The target is a DUF1413 domain-containing protein from Rhodobacterales.

Target sequence: MRADREDMIRDALAALPEGEFHLPDALGAAWDTLWIGEKVGLGNDFLKAVRAGRFAGIEDTGRKDHGLHLYVKRST

Starting minibinder: SILFIKMAKKFFSLLIQYLKNGKDEKIAEKAKEQYNKFSDEQKQRLEKVEKELLEAEGDDLEELEKVIDEAIKLVQ

Folding the sequences together gives this model.
Amino acid sequence: MRADREDMIRDALAALPEGEFHLPDALGAAWDTLWIGEKVGLGNDFLKAVRAGRFAGIEDTGRKDHGLHLYVKRST
Amino acid sequence: SILFIKMAKKFFSLLIQYLKNGKDEKIAEKAKEQYNKFSDEQKQRLEKVEKELLEAEGDDLEELEKVIDEAIKLVQ
Repeated sequence: MRADREDMIRDALAALPEGEFHLPDALGAAWDTLWIGEKVGLGNDFLKAVRAGRFAGIEDTGRKDHGLHLYVKRST
Repeated sequence: SILFIKMAKKFFSLLIQYLKNGKDEKIAEKAKEQYNKFSDEQKQRLEKVEKELLEAEGDDLEELEKVIDEAIKLVQ
């Protein structure tokens, strides 16, 4: 994952309320600026990074909802 | 339409090359140039393929290629 994309994600996750989320909803307007290739790549990179423990308080639920991978934000 | 299918296959081939080659920005620009050749109606048809691609677990490029091929058949 590019460092600027990781920073964007960290900022968005810091502002996110606790609970379940999908990546597009967490990124909001920033997600809408990405072309489809970056959306696909970023979705995959984020999943791998969460599973590697690179985002404190962010967990992979192992489930999909509406076809998208479901994550949960917990307090750190 | 045979022309739409050829154009769509070219666009999604560039998307796969982008992911394969470390998200190369030069490949991304070529893909965006190809995307801009579609009419608004054609772009709406591509959205169905794009949605299928976003919903795929995208860590296997061969599987993504299969998803693209099947989705293109559905939008013919």

Every structure and outcome here is a computed prediction, and none has been tested by experiment.

## Variant 1: E25W

Is E25W, in the binder's second helix, a predicted upgrade or downgrade on the starting design, our first incumbent?

Result: A downgrade. E25 forms a salt bridge with the target's R2, whereas tryptophan finds no lasting partner. The replacement appears to give up a charge pair for nothing in return.

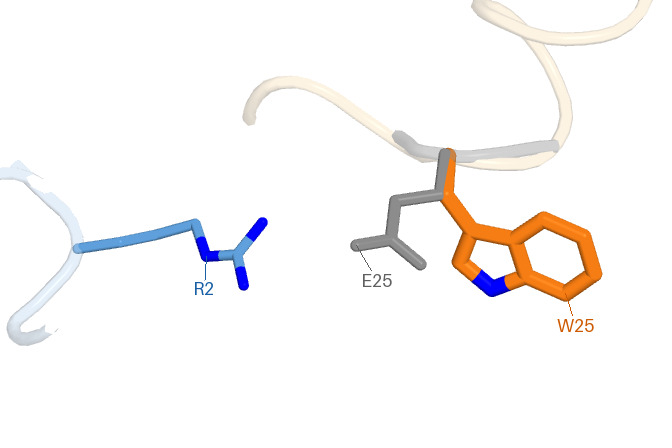
E25W beside target R2, with the old side chain in gray, the new one in orange and target residues in blue. These views use one predicted model apiece and draw its polar contacts as dashes; the description keeps to bonds found in a majority of the models.

## Variant 2: K23R

What is the predicted consequence for binding of K23R, in the loop after the binder's first helix?

Result: Essentially unaltered binding, so the incumbent stays. Lysine and arginine both lie against target G41 and pair with target D45. Either long, positive side chain seems able to do this job.

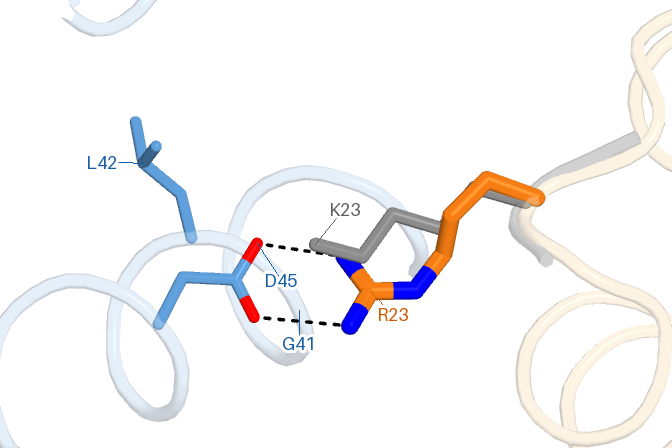
K23R with target G41, L42 and D45.

## Variant 3: Y18F

Is Y18F, in the first helix, expected to increase affinity?

Result: No, little change is expected, and Y18 stays. Both rings rest on target W35 and G37. Phenylalanine also touches target E38, which gains a salt bridge to binder K23, without a clear benefit. The ring, it seems, matters more than the hydroxyl.

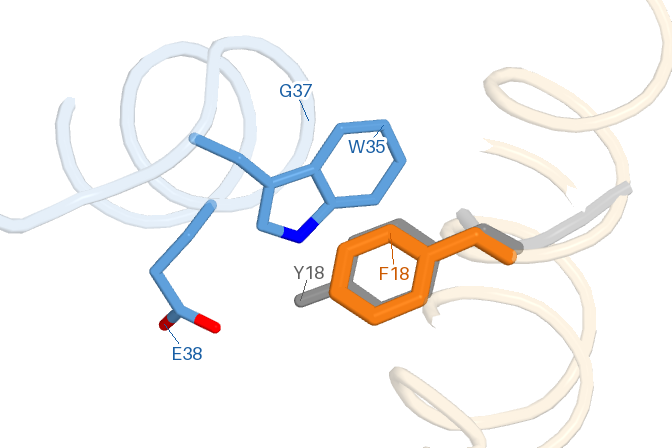
Y18F with target W35, G37 and E38.

## Variant 4: L15Y

Would you expect L15Y, also in the first helix, to destabilise the complex?

Result: Yes, it is predicted to be greatly destabilised. L15 sits against target W35, I36 and G37, a largely nonpolar patch. With tyrosine, the binder has no reliable placement, so there are no new contacts to interpret. One possibility is that the patch cannot accommodate the hydroxyl at the ring's tip.

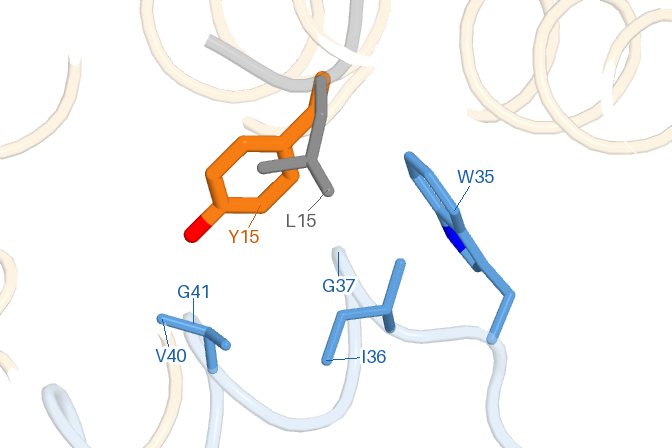
L15Y with target W35, I36, G37, V40 and G41.

## Variant 5: E50W

Is E50W, in the third helix, predicted to bind better than the incumbent, worse, or the same?

Result: Much worse. E50 leans on target I36, and tryptophan reaches target K39 as well. New contacts appear elsewhere, including binder Y35 with target I36, but binder F11, L15 and K23 lose their respective holds on target W35, G37 and G41. A gain around the third helix seems to come at the expense of the first.

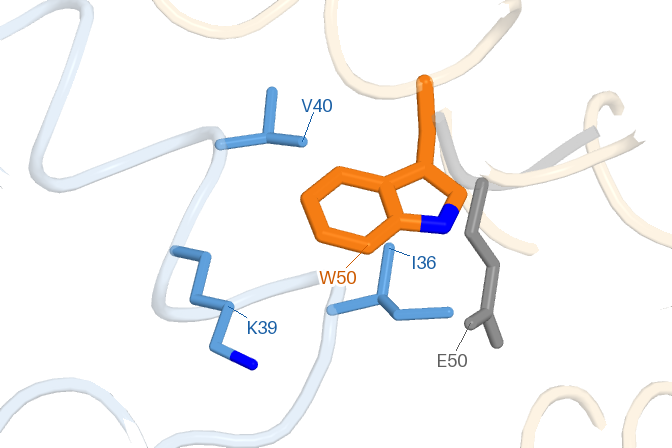
E50W with target I36, K39 and V40.

## Variant 6: K23P

With K23P in the loop, does the modelled binder become less sticky toward the target?

Result: Yes, less sticky. Proline touches target R2, and binder L19 settles against target V40, but lysine's contact with target G41 and its salt bridge to target D45 are gone. Since arginine is tolerated here, the likely cost is lost charge and reach, perhaps compounded by proline's restriction of the backbone.

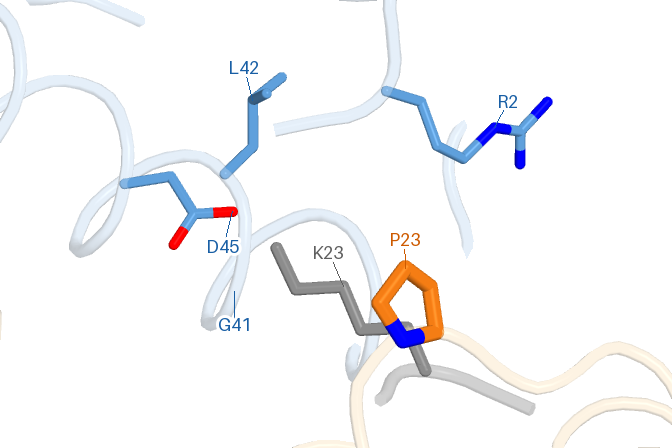
K23P with target R2, G41, L42 and D45.

## Variant 7: E50M

Does the third-helix replacement E50M come out as an upgrade or a downgrade in predicted binding?

Result: A large downgrade. Methionine extends glutamate's contact with target I36 to K39 and V40, and the binder shifts on the target. Binder L15 and L54 lose target I36, and binder E25 parts from target R2. As with tryptophan, binder Y35 meets target I36 and binder L54 meets target W31. This suggests that a greasy side chain at position 50 draws the binder into a poorer arrangement.

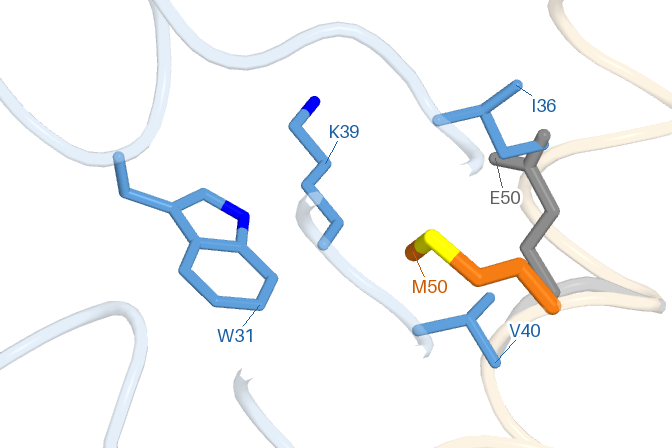
E50M with target W31, I36, K39 and V40, the old binder laid onto the new pose.

## Variant 8: K32E

How would you sum up the predicted effect on binding of K32E, in the second helix?

Result: Reduced binding. K32 lies against target W35, while glutamate keeps no consistent contact. Lysine offers a tryptophan ring both a hydrocarbon stretch and a positive charge, and the shorter, negative glutamate is probably a poor substitute on both grounds.

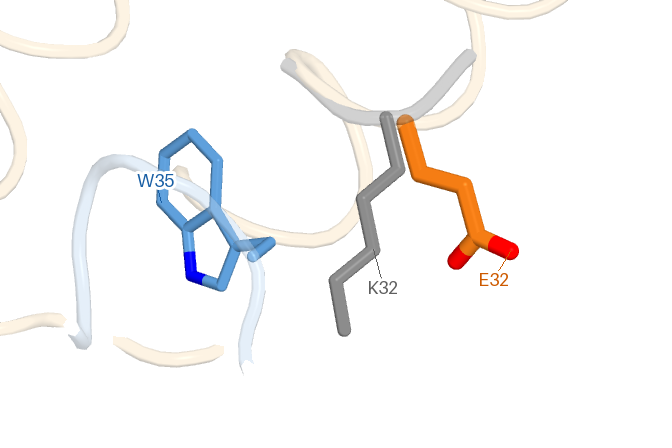
K32E beside target W35.

## Variant 9: L15F

Should we expect L15F, in the first helix, to raise affinity?

Result: Yes, an increase is expected, and this variant becomes the incumbent. Phenylalanine keeps leucine's contacts with target W35, I36 and G37 and adds V40. Binder L53 now meets target I36, and binder L54 exchanges target V40 for W31. The larger ring plausibly fills the nonpolar patch better. Tyrosine differs only by its hydroxyl, which points to that group as the trouble with L15Y.

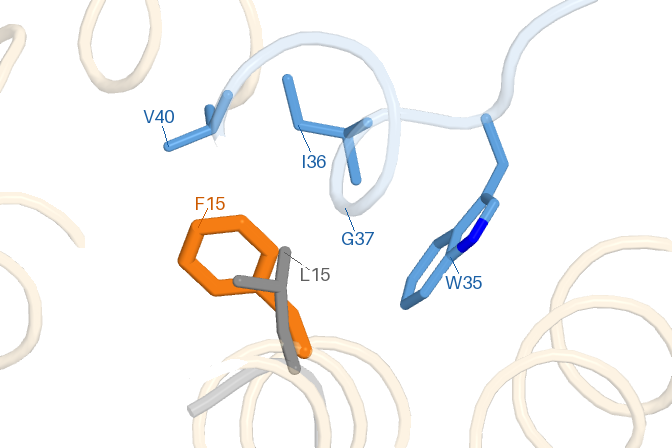
L15F with target W35, I36, G37 and V40.

## Variant 10: L19D

Is L19D, toward the end of the first helix, likely to destabilise the complex?

Result: Yes, the prediction is a severe destabilisation. L19 only grazes target G37, V40 and G41. Aspartate makes no steady contact, and the salt bridge between binder K23 and target D45 disappears. A negative charge beside this uncharged surface may be costly to shield from water, so even a lightly touching position can be demanding.

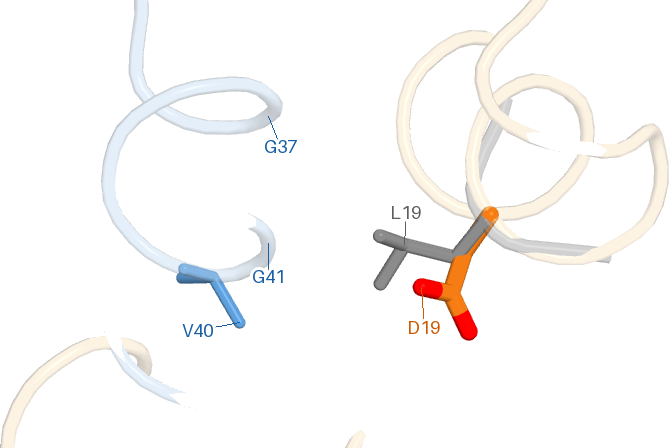
L19D with target G37, V40 and G41.

## Variant 11: K32N

Against the incumbent, is the second-helix replacement K32N better, worse or the same in predicted binding?

Result: Worse. Asparagine, like glutamate, loses lysine's contact with target W35. An unfavorable approach between binder E25 and target E38, both negative, also goes away, but that does not rescue the variant. Because a neutral replacement also suffers, the earlier result probably reflects the loss of lysine and not merely the arrival of a negative charge.

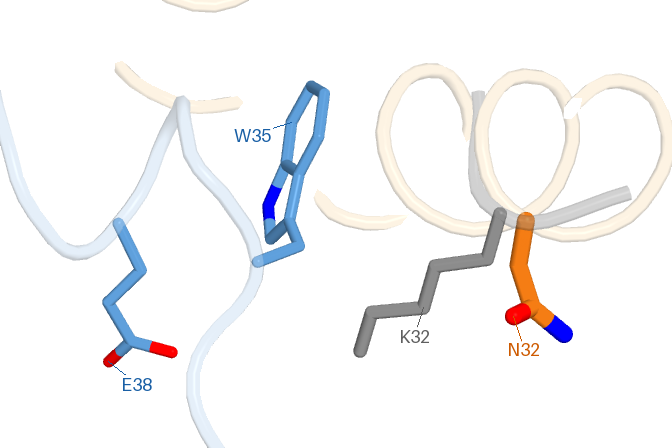
K32N with target W35 and E38.

## Variant 12: K23R, R45K and A56V

With K23R in the first loop, R45K in the third helix and A56V in the loop after it, is the binder predicted to become less sticky?

Result: No, it becomes stickier, and all three replacements enter the incumbent. R23 preserves the contacts with target G41 and D45. Binder position 45 has no regular target partner before or after, and valine drops alanine's faint touch on target K64. Elsewhere, binder L54 regains target V40 and binder E57 pairs with target R51, while binder D59 loses its salt bridge to target K48.

These contacts do not clearly explain the gain. K23R alone was neutral on the starting design, and no single replacement can take the credit.

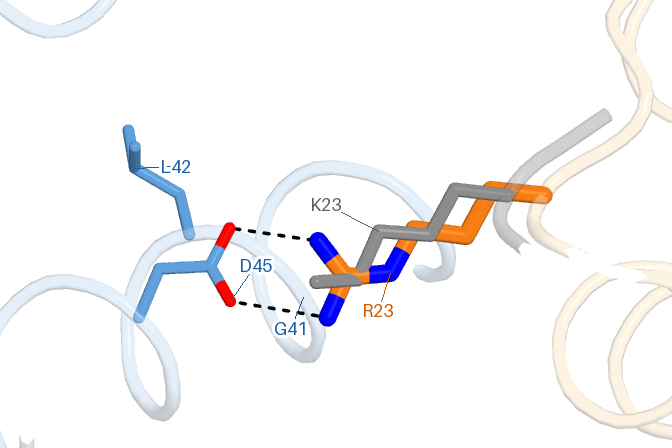
K23R with target G41, L42 and D45.

## Variant 13: L19Y, L54F and G58Y

Taken together, are L19Y in the first helix, L54F in the third and G58Y in the following loop an upgrade or a downgrade for modelled binding?

Result: A steep downgrade. Y19 turns leucine's light touch into hydrogen bonds with the target backbone at G37 and G41. F54 keeps target W31 but leaves I36, K39 and V40 for L23, P24, G43 and L68. At binder position 58, a backbone hydrogen bond to target N44 gives way to packing there and a backbone hydrogen bond to target K48.

The binder shifts, with L53 losing target I36 and E55 losing target K64 and G67. The combined bulk may force it out of place, though we cannot single out one ring.

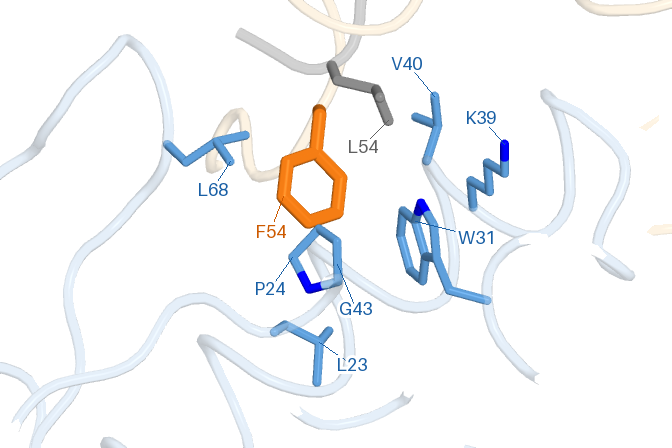
L54F with target L23, P24, W31, K39, V40, G43 and L68.

## Variant 14: A28G

What does A28G, in the second helix, do to predicted binding?

Result: Binding is enhanced, and A28G joins the incumbent. Alanine's methyl group presses on target W35, whereas glycine hardly reaches it. Binder R23 gains a hydrogen bond to the backbone of target G41, binder K32 a salt bridge to target E38, and binder E57 a hydrogen bond to target H69. In exchange, binder L54, E57 and G58 let go of target V40, R51 and N44, respectively.

Glycine usually weakens a helix, but removing the methyl may give the tryptophan room and let the surrounding polar groups meet more favorably.

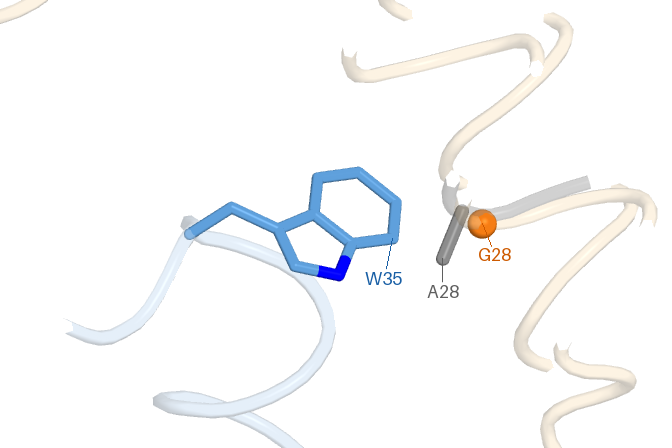
A28G beside target W35.

## Variant 15: R23K, E50F and E55R

Is an increase in affinity expected from R23K in the first loop together with E50F and E55R in the third helix?

Result: No, a large decrease is expected. In the incumbent, R23 holds target G41 and D45, E50 touches target I36, and E55 lies against target G67 with a backbone hydrogen bond to target K64. The variant yields no trustworthy bound arrangement. E50F resembles the earlier costly replacements at that position, and E55R puts a positive charge near target K64, but their effects cannot be separated from each other or from R23K.

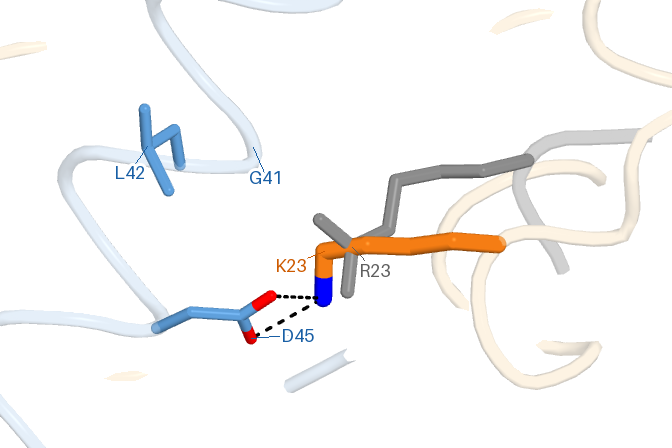
R23K with target G41, L42 and D45.

## Variant 16: L54Y

Would you expect the complex to be less stable with L54Y in the third helix?

Result: Yes, it is predicted to be far less stable. Tyrosine retains leucine's contacts with target W31, I36 and K39, adds target L68 and forms a hydrogen bond to K39. Meanwhile, binder K32 loses its salt bridge to target E38. The ring may be too bulky for this site, although the contacts alone do not account for so large a drop.

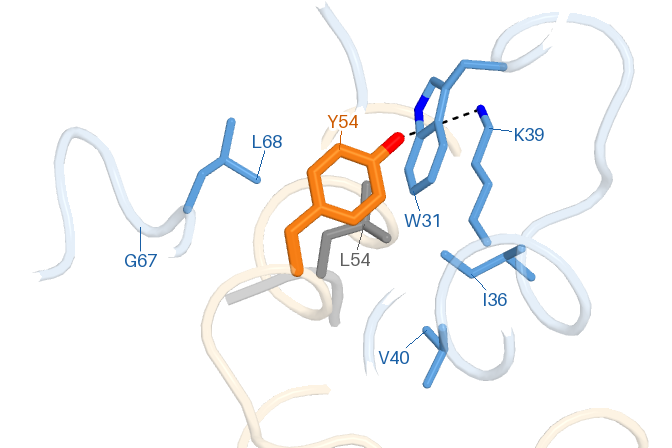
L54Y with target W31, I36, K39, V40, G67 and L68.

## What the predictions favor

The best design is variant 14, which carries L15F, K23R, A28G, R45K and A56V. Its interface is modelled with confidence, and it is predicted to bind far better than the starting design.

Final minibinder: SILFIKMAKKFFSLFIQYLKNGRDEKIGEKAKEQYNKFSDEQKQKLEKVEKELLEVEGDDLEELEKVIDEAIKLVQ

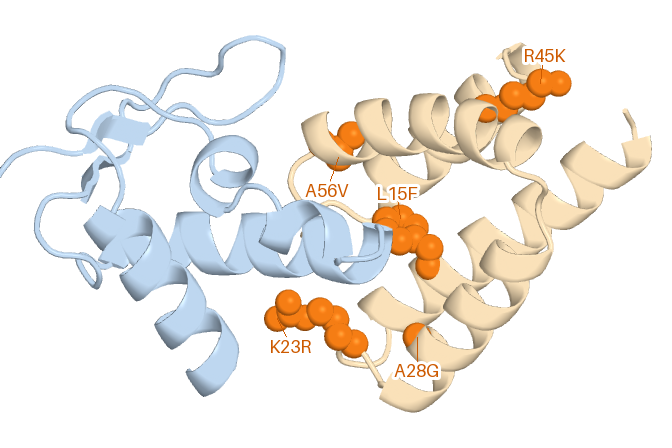
The whole final complex, with the target in pale blue, the binder in pale orange and side chains that differ from the start as orange spheres.

The predictions favor a nonpolar cover over target W35, I36, G37 and V40, built from binder F11, F15, Y18, A31, L53 and L54. Phenylalanine is preferred at position 15, either phenylalanine or tyrosine serves at 18, and leucine beats tyrosine at 54. Next to target W35, glycine at binder position 28 does better than alanine.

Around that core, they favor long, positive side chains: arginine or lysine at binder position 23 for target D45, and lysine at 32 for target W35 and E38. On the other flank, binder E55 and E57 engage the target loop from K64 to H69, and binder D59 pairs with target K48, though none of these is tested alone.

They argue against tyrosine at binder position 15, aspartate at 19, proline at 23, tryptophan at 25, and shorter polar residues at 32. Above all, they favor keeping E50 and L54 over larger or greasier replacements, which can touch more of the target yet disturb the rest of the interface and weaken predicted binding.